User: The target is a DUF4351 domain-containing protein from Oscillatoriophycideae, and the binder is a 68-residue minibinder.

Target sequence: MQITTSWMRQGIEQGIEQGIEQGIERGIERGIERGIEREKTLILRQLKRKLGEINPALETQIMELSIDDVEALGEALFDFSAVEDLINWLNTLTA

Starting design: SAIFRMVRDVIRFARSVPDPALRRQLLETIREALNSERFVELVAQGASQEAIDRFKRDLLERLRRQAS

In silico complex, binder last:
């Protein structure tokens, strides 16, 4: 016969509560990542609406930008009138 | 933060249940909800107070149903 003692029950409940804490942490991390991906996708869609077709290499480059650079791109795109403006802007990001 | 206050409140509900087996079941339900795509989406959309309150209400209703 297997008898669960009070300290075993505390251990099981502590394990579930640790899983809750890990779930919060993972959920927040995953949610932030999803939000950033959506922001990049929105900016790319705005660029396509404003500039037309954008070749896949430029799309890849945009999806790989840091969040700070993507947000700066989101502000800069209001001044773009041609794909060359996007290319020139991307070339300014390097060190 | 508002998310951590919501979590505190739902855990307090589960801890108020004296039956150890039911309490474990409620805690497992909370764990599942916080690992769910719905929770990830709540955070992805900015975790507004209204969205957190709706998530908390739905989770508490689920917990109360399990406890009845």
């Amino acid at each position: 016969m297997q008898i669960t003692t009070s300290w075993m029950r505390q251990g099981i409940e502590q394990g579930i509560e640790q899983g809750i804490e890990q779930g919060i942490e993972r959920g927040i991390e995953r949610g932030i990542e999803r939000g950033i991906e959506r922001e990049k996708t929105l900016i790319l869609r705005q660029l396509k609406r404003k500039l037309g077709e954008i070749n896949p290499a430029l799309e890849t480059q945009i999806m790989e930008l840091s969040i700070d650079d993507v947000e700066a791109l989101g502000e800069a795109l209001f001044d773009f009138s041609a794909v060359e403006d996007l290319i020139n802007w991307l070339n300014t990001l390097t060190a | 933060s508002a998310i951590f206050r919501m979590v505190r409140d739902v855990i307090r509900f589960a801890r108020s249940v004296p039956d150890p087996a039911l309490r474990r079941q409620l805690l497992e339900t909370i764990r599942e909800a916080l690992n769910s795509e719905r929770f990830v989406e709540l955070v992805a959309q900015g975790a507004s107070q209204e969205a957190i309150d709706r998530f908390k209400r739905d989770l508490l209703e689920r917990l109360r149903r399990q406890a009845s």

How does this design sit on the target?

Advisor: Three binder helices lie along a helical stretch of the target rich in isoleucine and glycine. Binder F4, V7, I11, L27, I30 and L34 cover target I16, I20 and I24, while binder F39, V43 and A44 cover the area around target G27, I28 and G31. Salt bridges flank this strip: binder R15 and R23 meet target glutamates at one end, and binder E37 and E41 meet target arginines at the other. All structures and binding effects here are computed rather than measured, so they may be mistaken.

User: What happens in the first round, with E to D at position 37?

Advisor: Predicted affinity is lower. Binder E37, in helix 3, forms salt bridges with target R30 and R34. Aspartate keeps the charge but is one carbon shorter, so it may reach them less well in this setting. The variant has no reliable pose to confirm that.

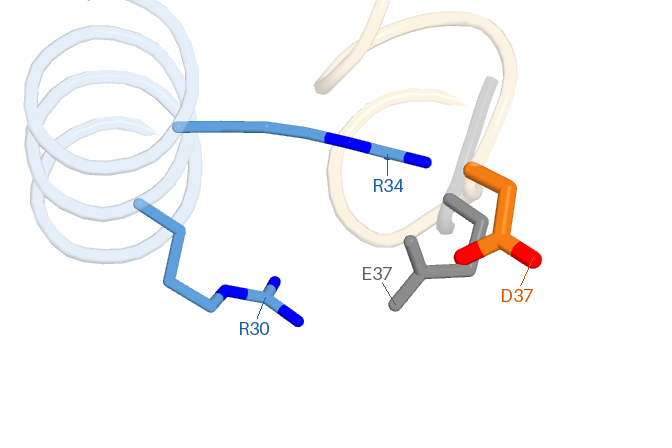
E to D at position 37, with the old side chain gray, the new one orange, and target R30 and R34 blue. These views use one predicted model apiece and draw its polar contacts as dashes; some don't hold up in repeat predictions, and the text doesn't count them.

User: And V to K at position 40?

Advisor: This substitution is expected to hurt. Binder V40 rests against target R30 and R34. The lysine's placement is uncertain, but a positive charge beside two arginines is likely to be repelled.

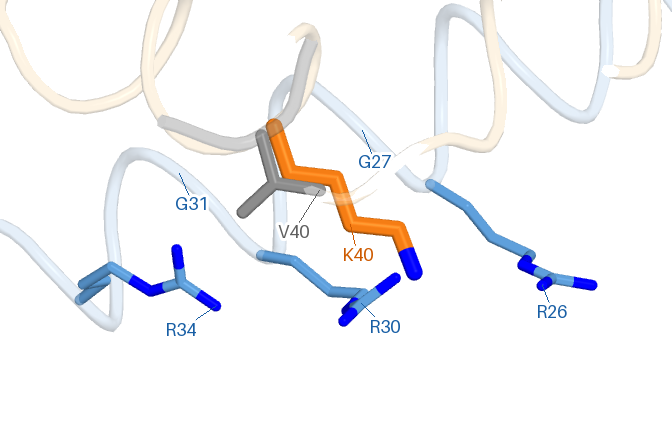
V to K at position 40, overlaid on the earlier pose near target R30 and R34.

User: What about L to D at position 27 with R to K at position 31?

Advisor: Computed binding goes down. In helix 2, binder L27 contacts target E13 and I16, and binder R31 lies over target G19 and I20. Aspartate would put negative charge near target E13, and lysine offers less surface than arginine. With no dependable structure, either could be responsible.

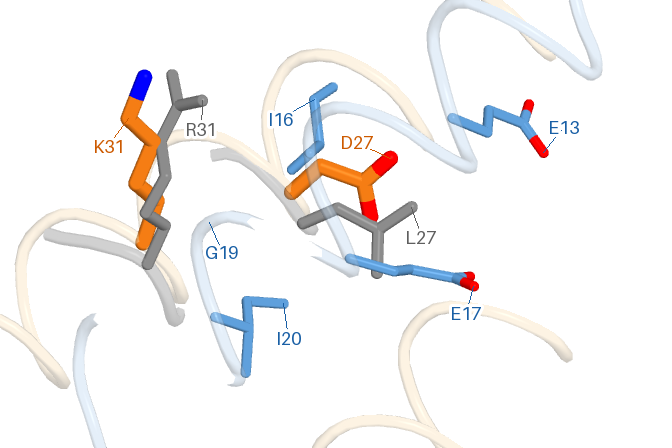
L to D at position 27 and R to K at position 31, overlaid on the earlier pose near target E13, I16 and I20.

User: E to W at position 37, together with E to Y at position 41?

Advisor: The pair is predicted to weaken binding. Between them, these binder glutamates pair with target R30, R34 and R38. Where the rings settle is unclear, but removing two negative charges from this positive patch is a plausible cost.

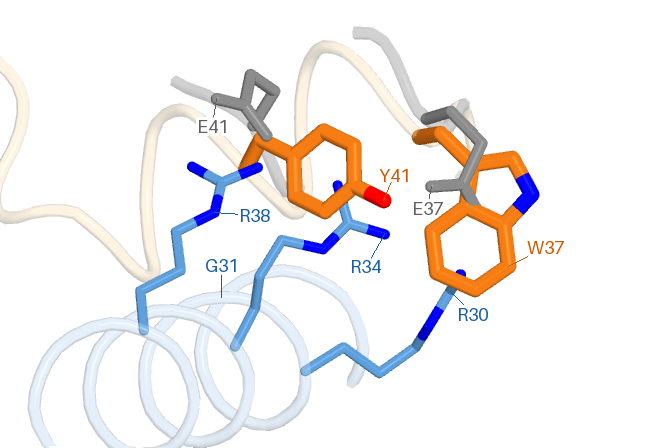
E to W at position 37 and E to Y at position 41, overlaid on the earlier pose near target R30, R34 and R38.

User: How do R to E at position 24 and E to A at position 28 fare?

Advisor: They lower predicted affinity. Binder R24 leans on target I12 and I16, and binder E28 also touches that I16. Long charged side chains can pack through their carbon stems, so shortening them may uncover the isoleucines, though the new contacts are unresolved.

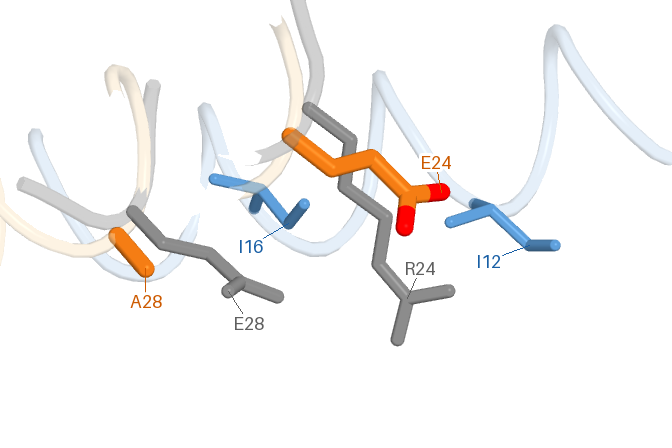
R to E at position 24 and E to A at position 28, beside target I12 and I16.

User: What does L to W at position 27 do?

Advisor: It is expected to hurt. The binder's leucine fits against target E13 and I16, whereas the tryptophan variant cannot be placed with confidence. The large ring may be too bulky for that space.

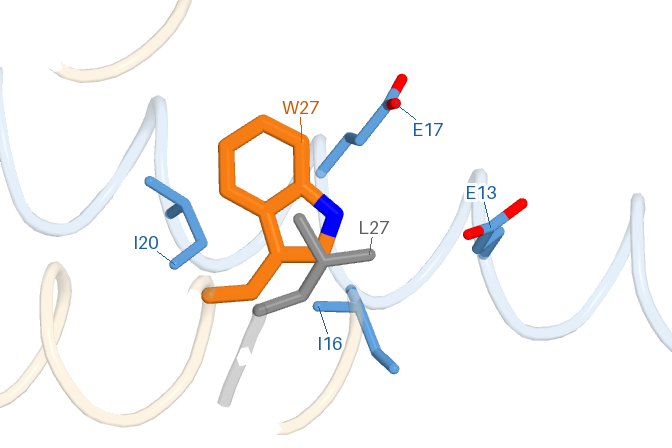
L to W at position 27, among target E13, I16, E17 and I20.

User: L to H at position 34, plus V to M at position 43?

Advisor: Computed binding falls. Binder L34 touches target I24, and binder V43 sits against target I28 and G31. Histidine's polarity or methionine's length could suit these surfaces poorly, but the pose is uncertain and this round cannot separate them.

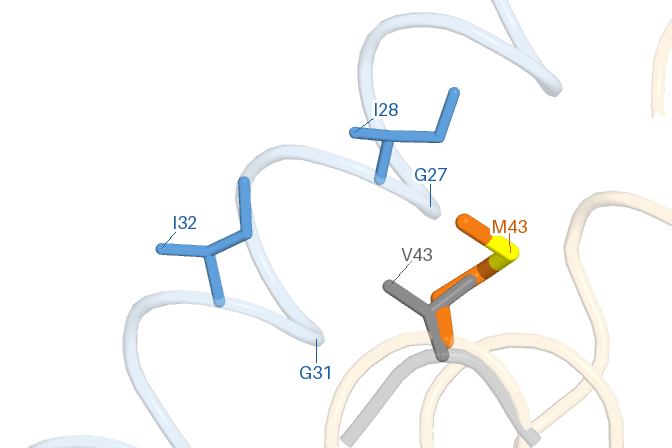
V to M at position 43, overlaid on the earlier pose near target I28 and G31.

User: And N to E at position 35?

Advisor: Predicted affinity drops, so the starting design remains the incumbent. Binder N35 only grazes target G19, G23, R26 and R30, and the glutamate has no trustworthy placement. The contacts do not explain this result.

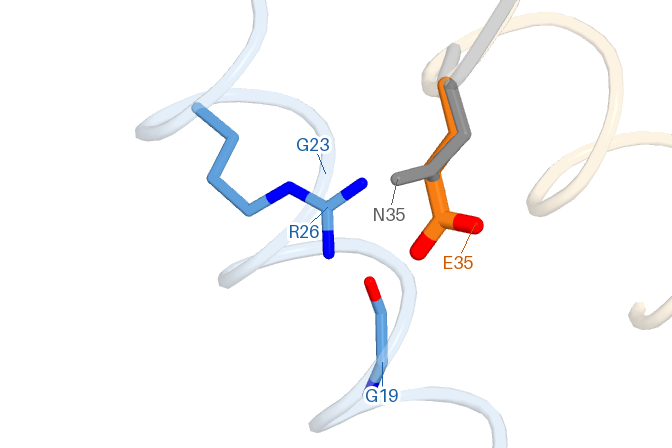
N to E at position 35, overlaid on the earlier pose near target G19, G23 and R26.

User: What about F to R at position 4?

Advisor: This is predicted to strengthen binding, and the variant becomes the incumbent. Binder F4, in helix 1, lies against target I24, while the arginine just brushes target E21. Positive charge near the target's acidic edge may be favorable, although so light a contact explains the gain only in part.

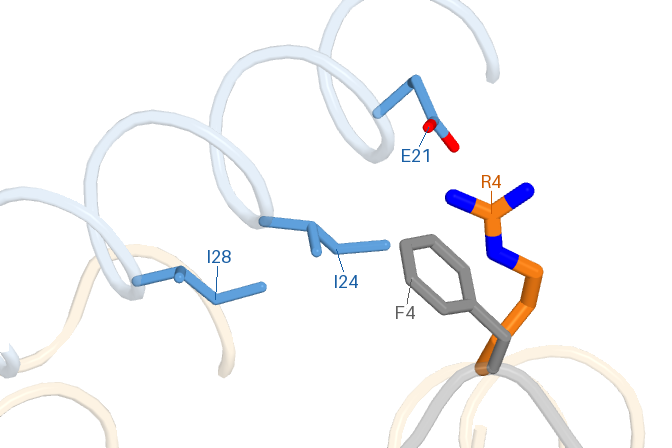
F to R at position 4, beside target E21, I24 and I28.

User: With binder R4 carried forward, what does F to S at position 39 do?

Advisor: Computed binding goes down sharply. Binder F39 covers target G27. Glycine has no side chain, so it leaves a shallow hollow where a ring can lie against the backbone. Small, polar serine probably leaves that hollow empty, and no clear binding arrangement emerges.

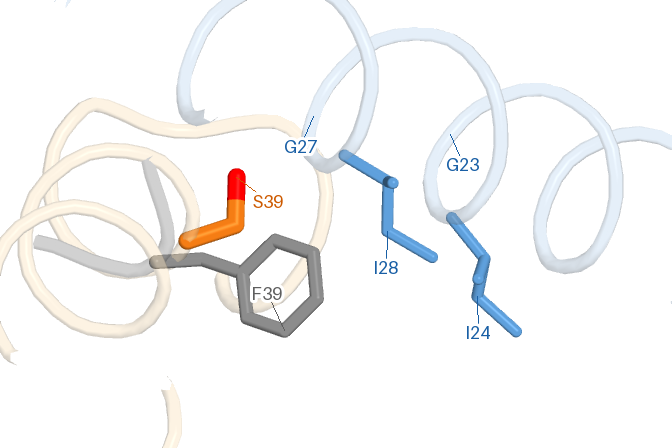
F to S at position 39, overlaid on the earlier pose near target G23, I24, G27 and I28.

User: R to Y at position 15, with R to K at position 23?

Advisor: Predicted affinity is far lower. Binder R15 pairs with target E17, and binder R23 with target E13, despite the like charge of target R9 nearby. Tyrosine gives up a charge, and lysine lacks arginine's broad hydrogen-bonding tip. Both bridges may suffer, but the variant's geometry is too uncertain to tell.

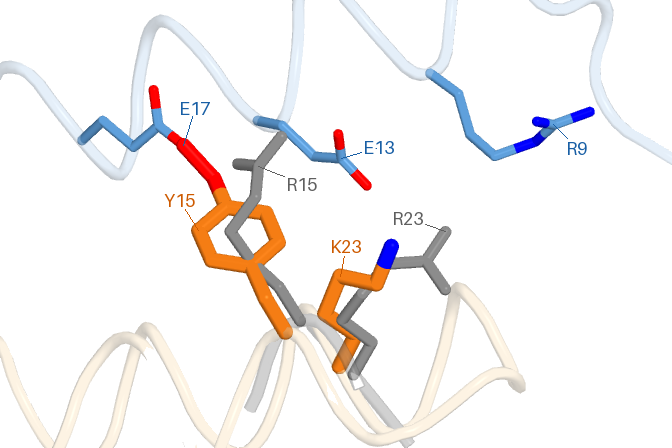
R to Y at position 15 and R to K at position 23, beside target R9, E13 and E17.

User: How does E to D at position 37 fare on this incumbent?

Advisor: It is expected to hurt badly. Binder E37 still bridges target R30 and R34, and the aspartate variant again lacks a settled pose. Shorter reach remains a possible cause with the surrounding residues as they are.

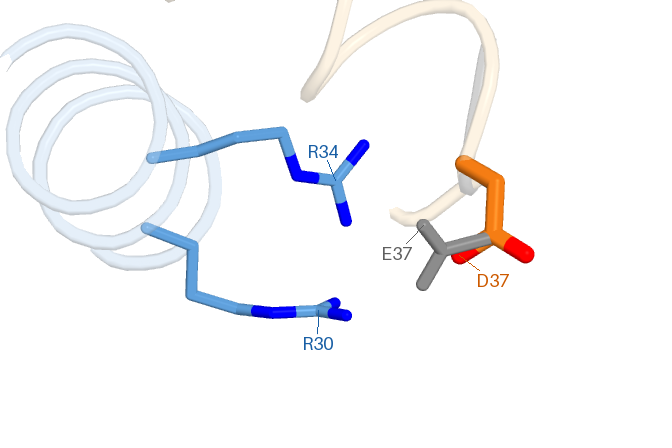
E to D at position 37, overlaid on the earlier pose near target R30 and R34.

User: R to H at position 4 and R to N at position 23?

Advisor: Together they are predicted to weaken binding greatly. Binder R4 lightly touches target E21, and binder R23 forms a salt bridge with target E13. Both replacements are shorter and largely uncharged, so attraction to those glutamates probably fades. Their own contacts and their shares of the loss are unknown.

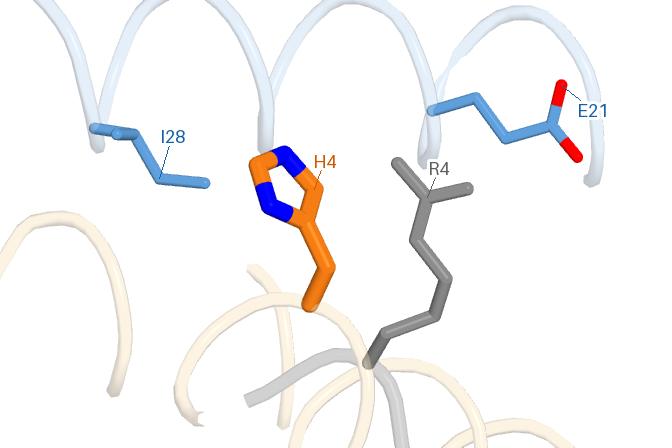
R to H at position 4, beside target E21 and I28.

User: What about I to Y at position 30?

Advisor: Computed binding falls steeply. Binder I30 meets target I20 within the hydrophobic strip. Tyrosine may crowd that spot or bury its hydroxyl without a partner, though there is no reliable structure to check.

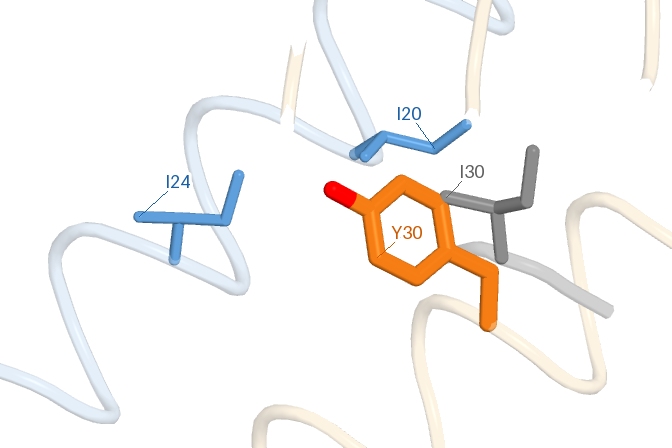
I to Y at position 30, beside target I20 and I24.

User: E to Q at position 28, along with V to R at position 40?

Advisor: Predicted affinity is much lower. Binder E28 touches target I16, and binder V40 lies against target R30 and R34. The new arrangement is undetermined. Repulsion at position 40 would fit the earlier lysine result, but the glutamine may also contribute.

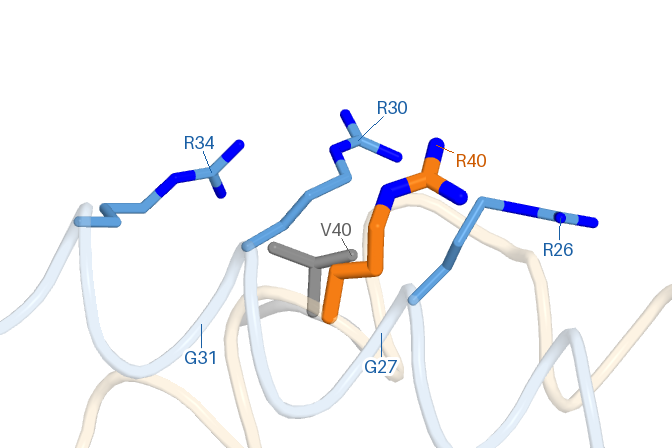
V to R at position 40, overlaid on the earlier pose near target R26, R30 and R34.

User: And V to F at position 7?

Advisor: The substitution is expected to help, and it joins binder R4 in the incumbent. Like the valine, binder F7 contacts target I24, and its larger surface may cover it better. Elsewhere, binder I3 gains contact with target I28, binder L34 reaches target I20, and binder R4 pairs with target E25. Binder E37 loses its bridge to target R30, all of which suggests that the interface shifts a little.

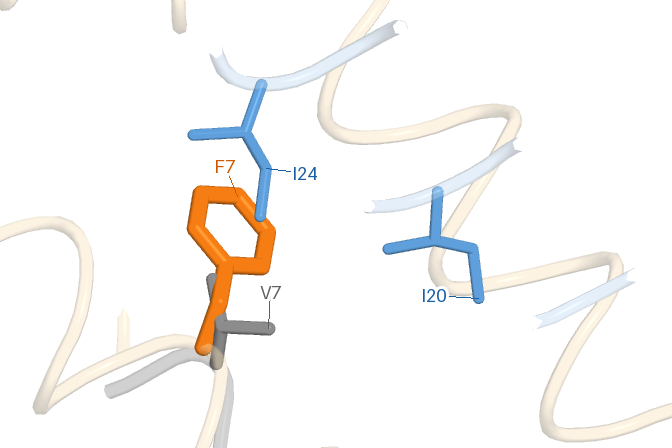
V to F at position 7, beside target I20 and I24.

User: What about L to A at position 34 with E to D at position 37?

Advisor: Computed binding goes up by a wide margin, and both substitutions are kept. Binder L34 touches target I20, G23 and I24, whereas the alanine touches only G23. Binder D37 keeps the salt bridge to target R34. Binder R4 switches from target E25 to E21, and binder E28 and R31 pick up contact with target I16.

A small side chain opposite a glycine may let the helices sit closer, where aspartate's reach is enough. Aspartate alone is predicted to hurt on two earlier backgrounds, but neither substitution is tested alone on this one, so the credit belongs to the pair.

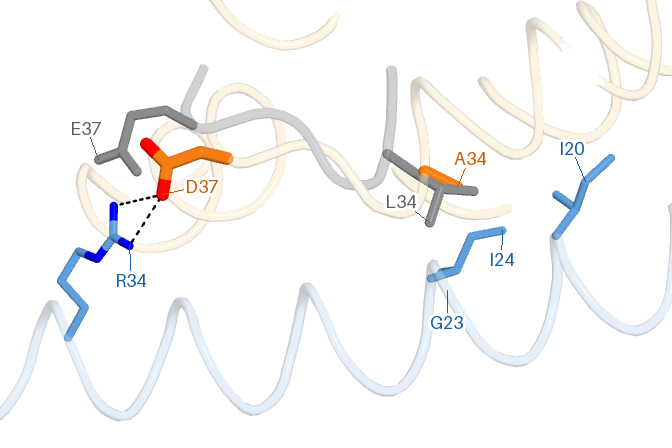
L to A at position 34 and E to D at position 37, beside target I20, G23, I24 and R34.

User: Which design comes out best overall?

Advisor: This incumbent does, with far higher predicted affinity than the start and a confidently modelled interface. It carries F to R at position 4, V to F at position 7, L to A at position 34 and E to D at position 37.

Final design: SAIRRMFRDVIRFARSVPDPALRRQLLETIREAANSDRFVELVAQGASQEAIDRFKRDLLERLRRQAS

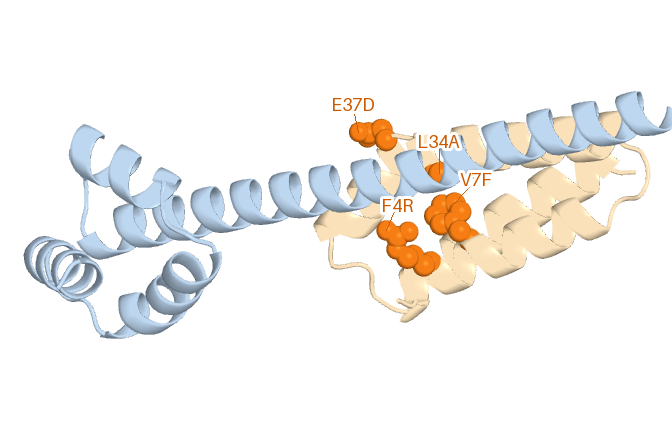
The whole final complex, with the target pale blue, the binder pale orange, and side chains that differ from the start as orange spheres.

User: What does this target want from a binder?

Advisor: The predictions favor a hydrophobic face sized to the target's isoleucines and glycines. On the binder, that means aromatic rings at 7 and 39, by target I24 and G27, and medium aliphatic side chains at 27 and 30, by target I16 and I20. Valine suits binder position 40, and alanine at 34 is favored opposite target G23 in the company of binder F7 and D37.

Around that face, they favor complementary charges: binder arginines at 4, 15 and 23 for target E21, E17 and E13, and binder acids at 37 and 41 for target R34 and R38.

They argue against giving the binder bulky rings at 27 or 30, a small polar residue at 39, positive charge at 40 or glutamate at 35, and against removing the flanking salt bridges. The preferred length at binder position 37 depends on context, with aspartate favored only as part of a combination.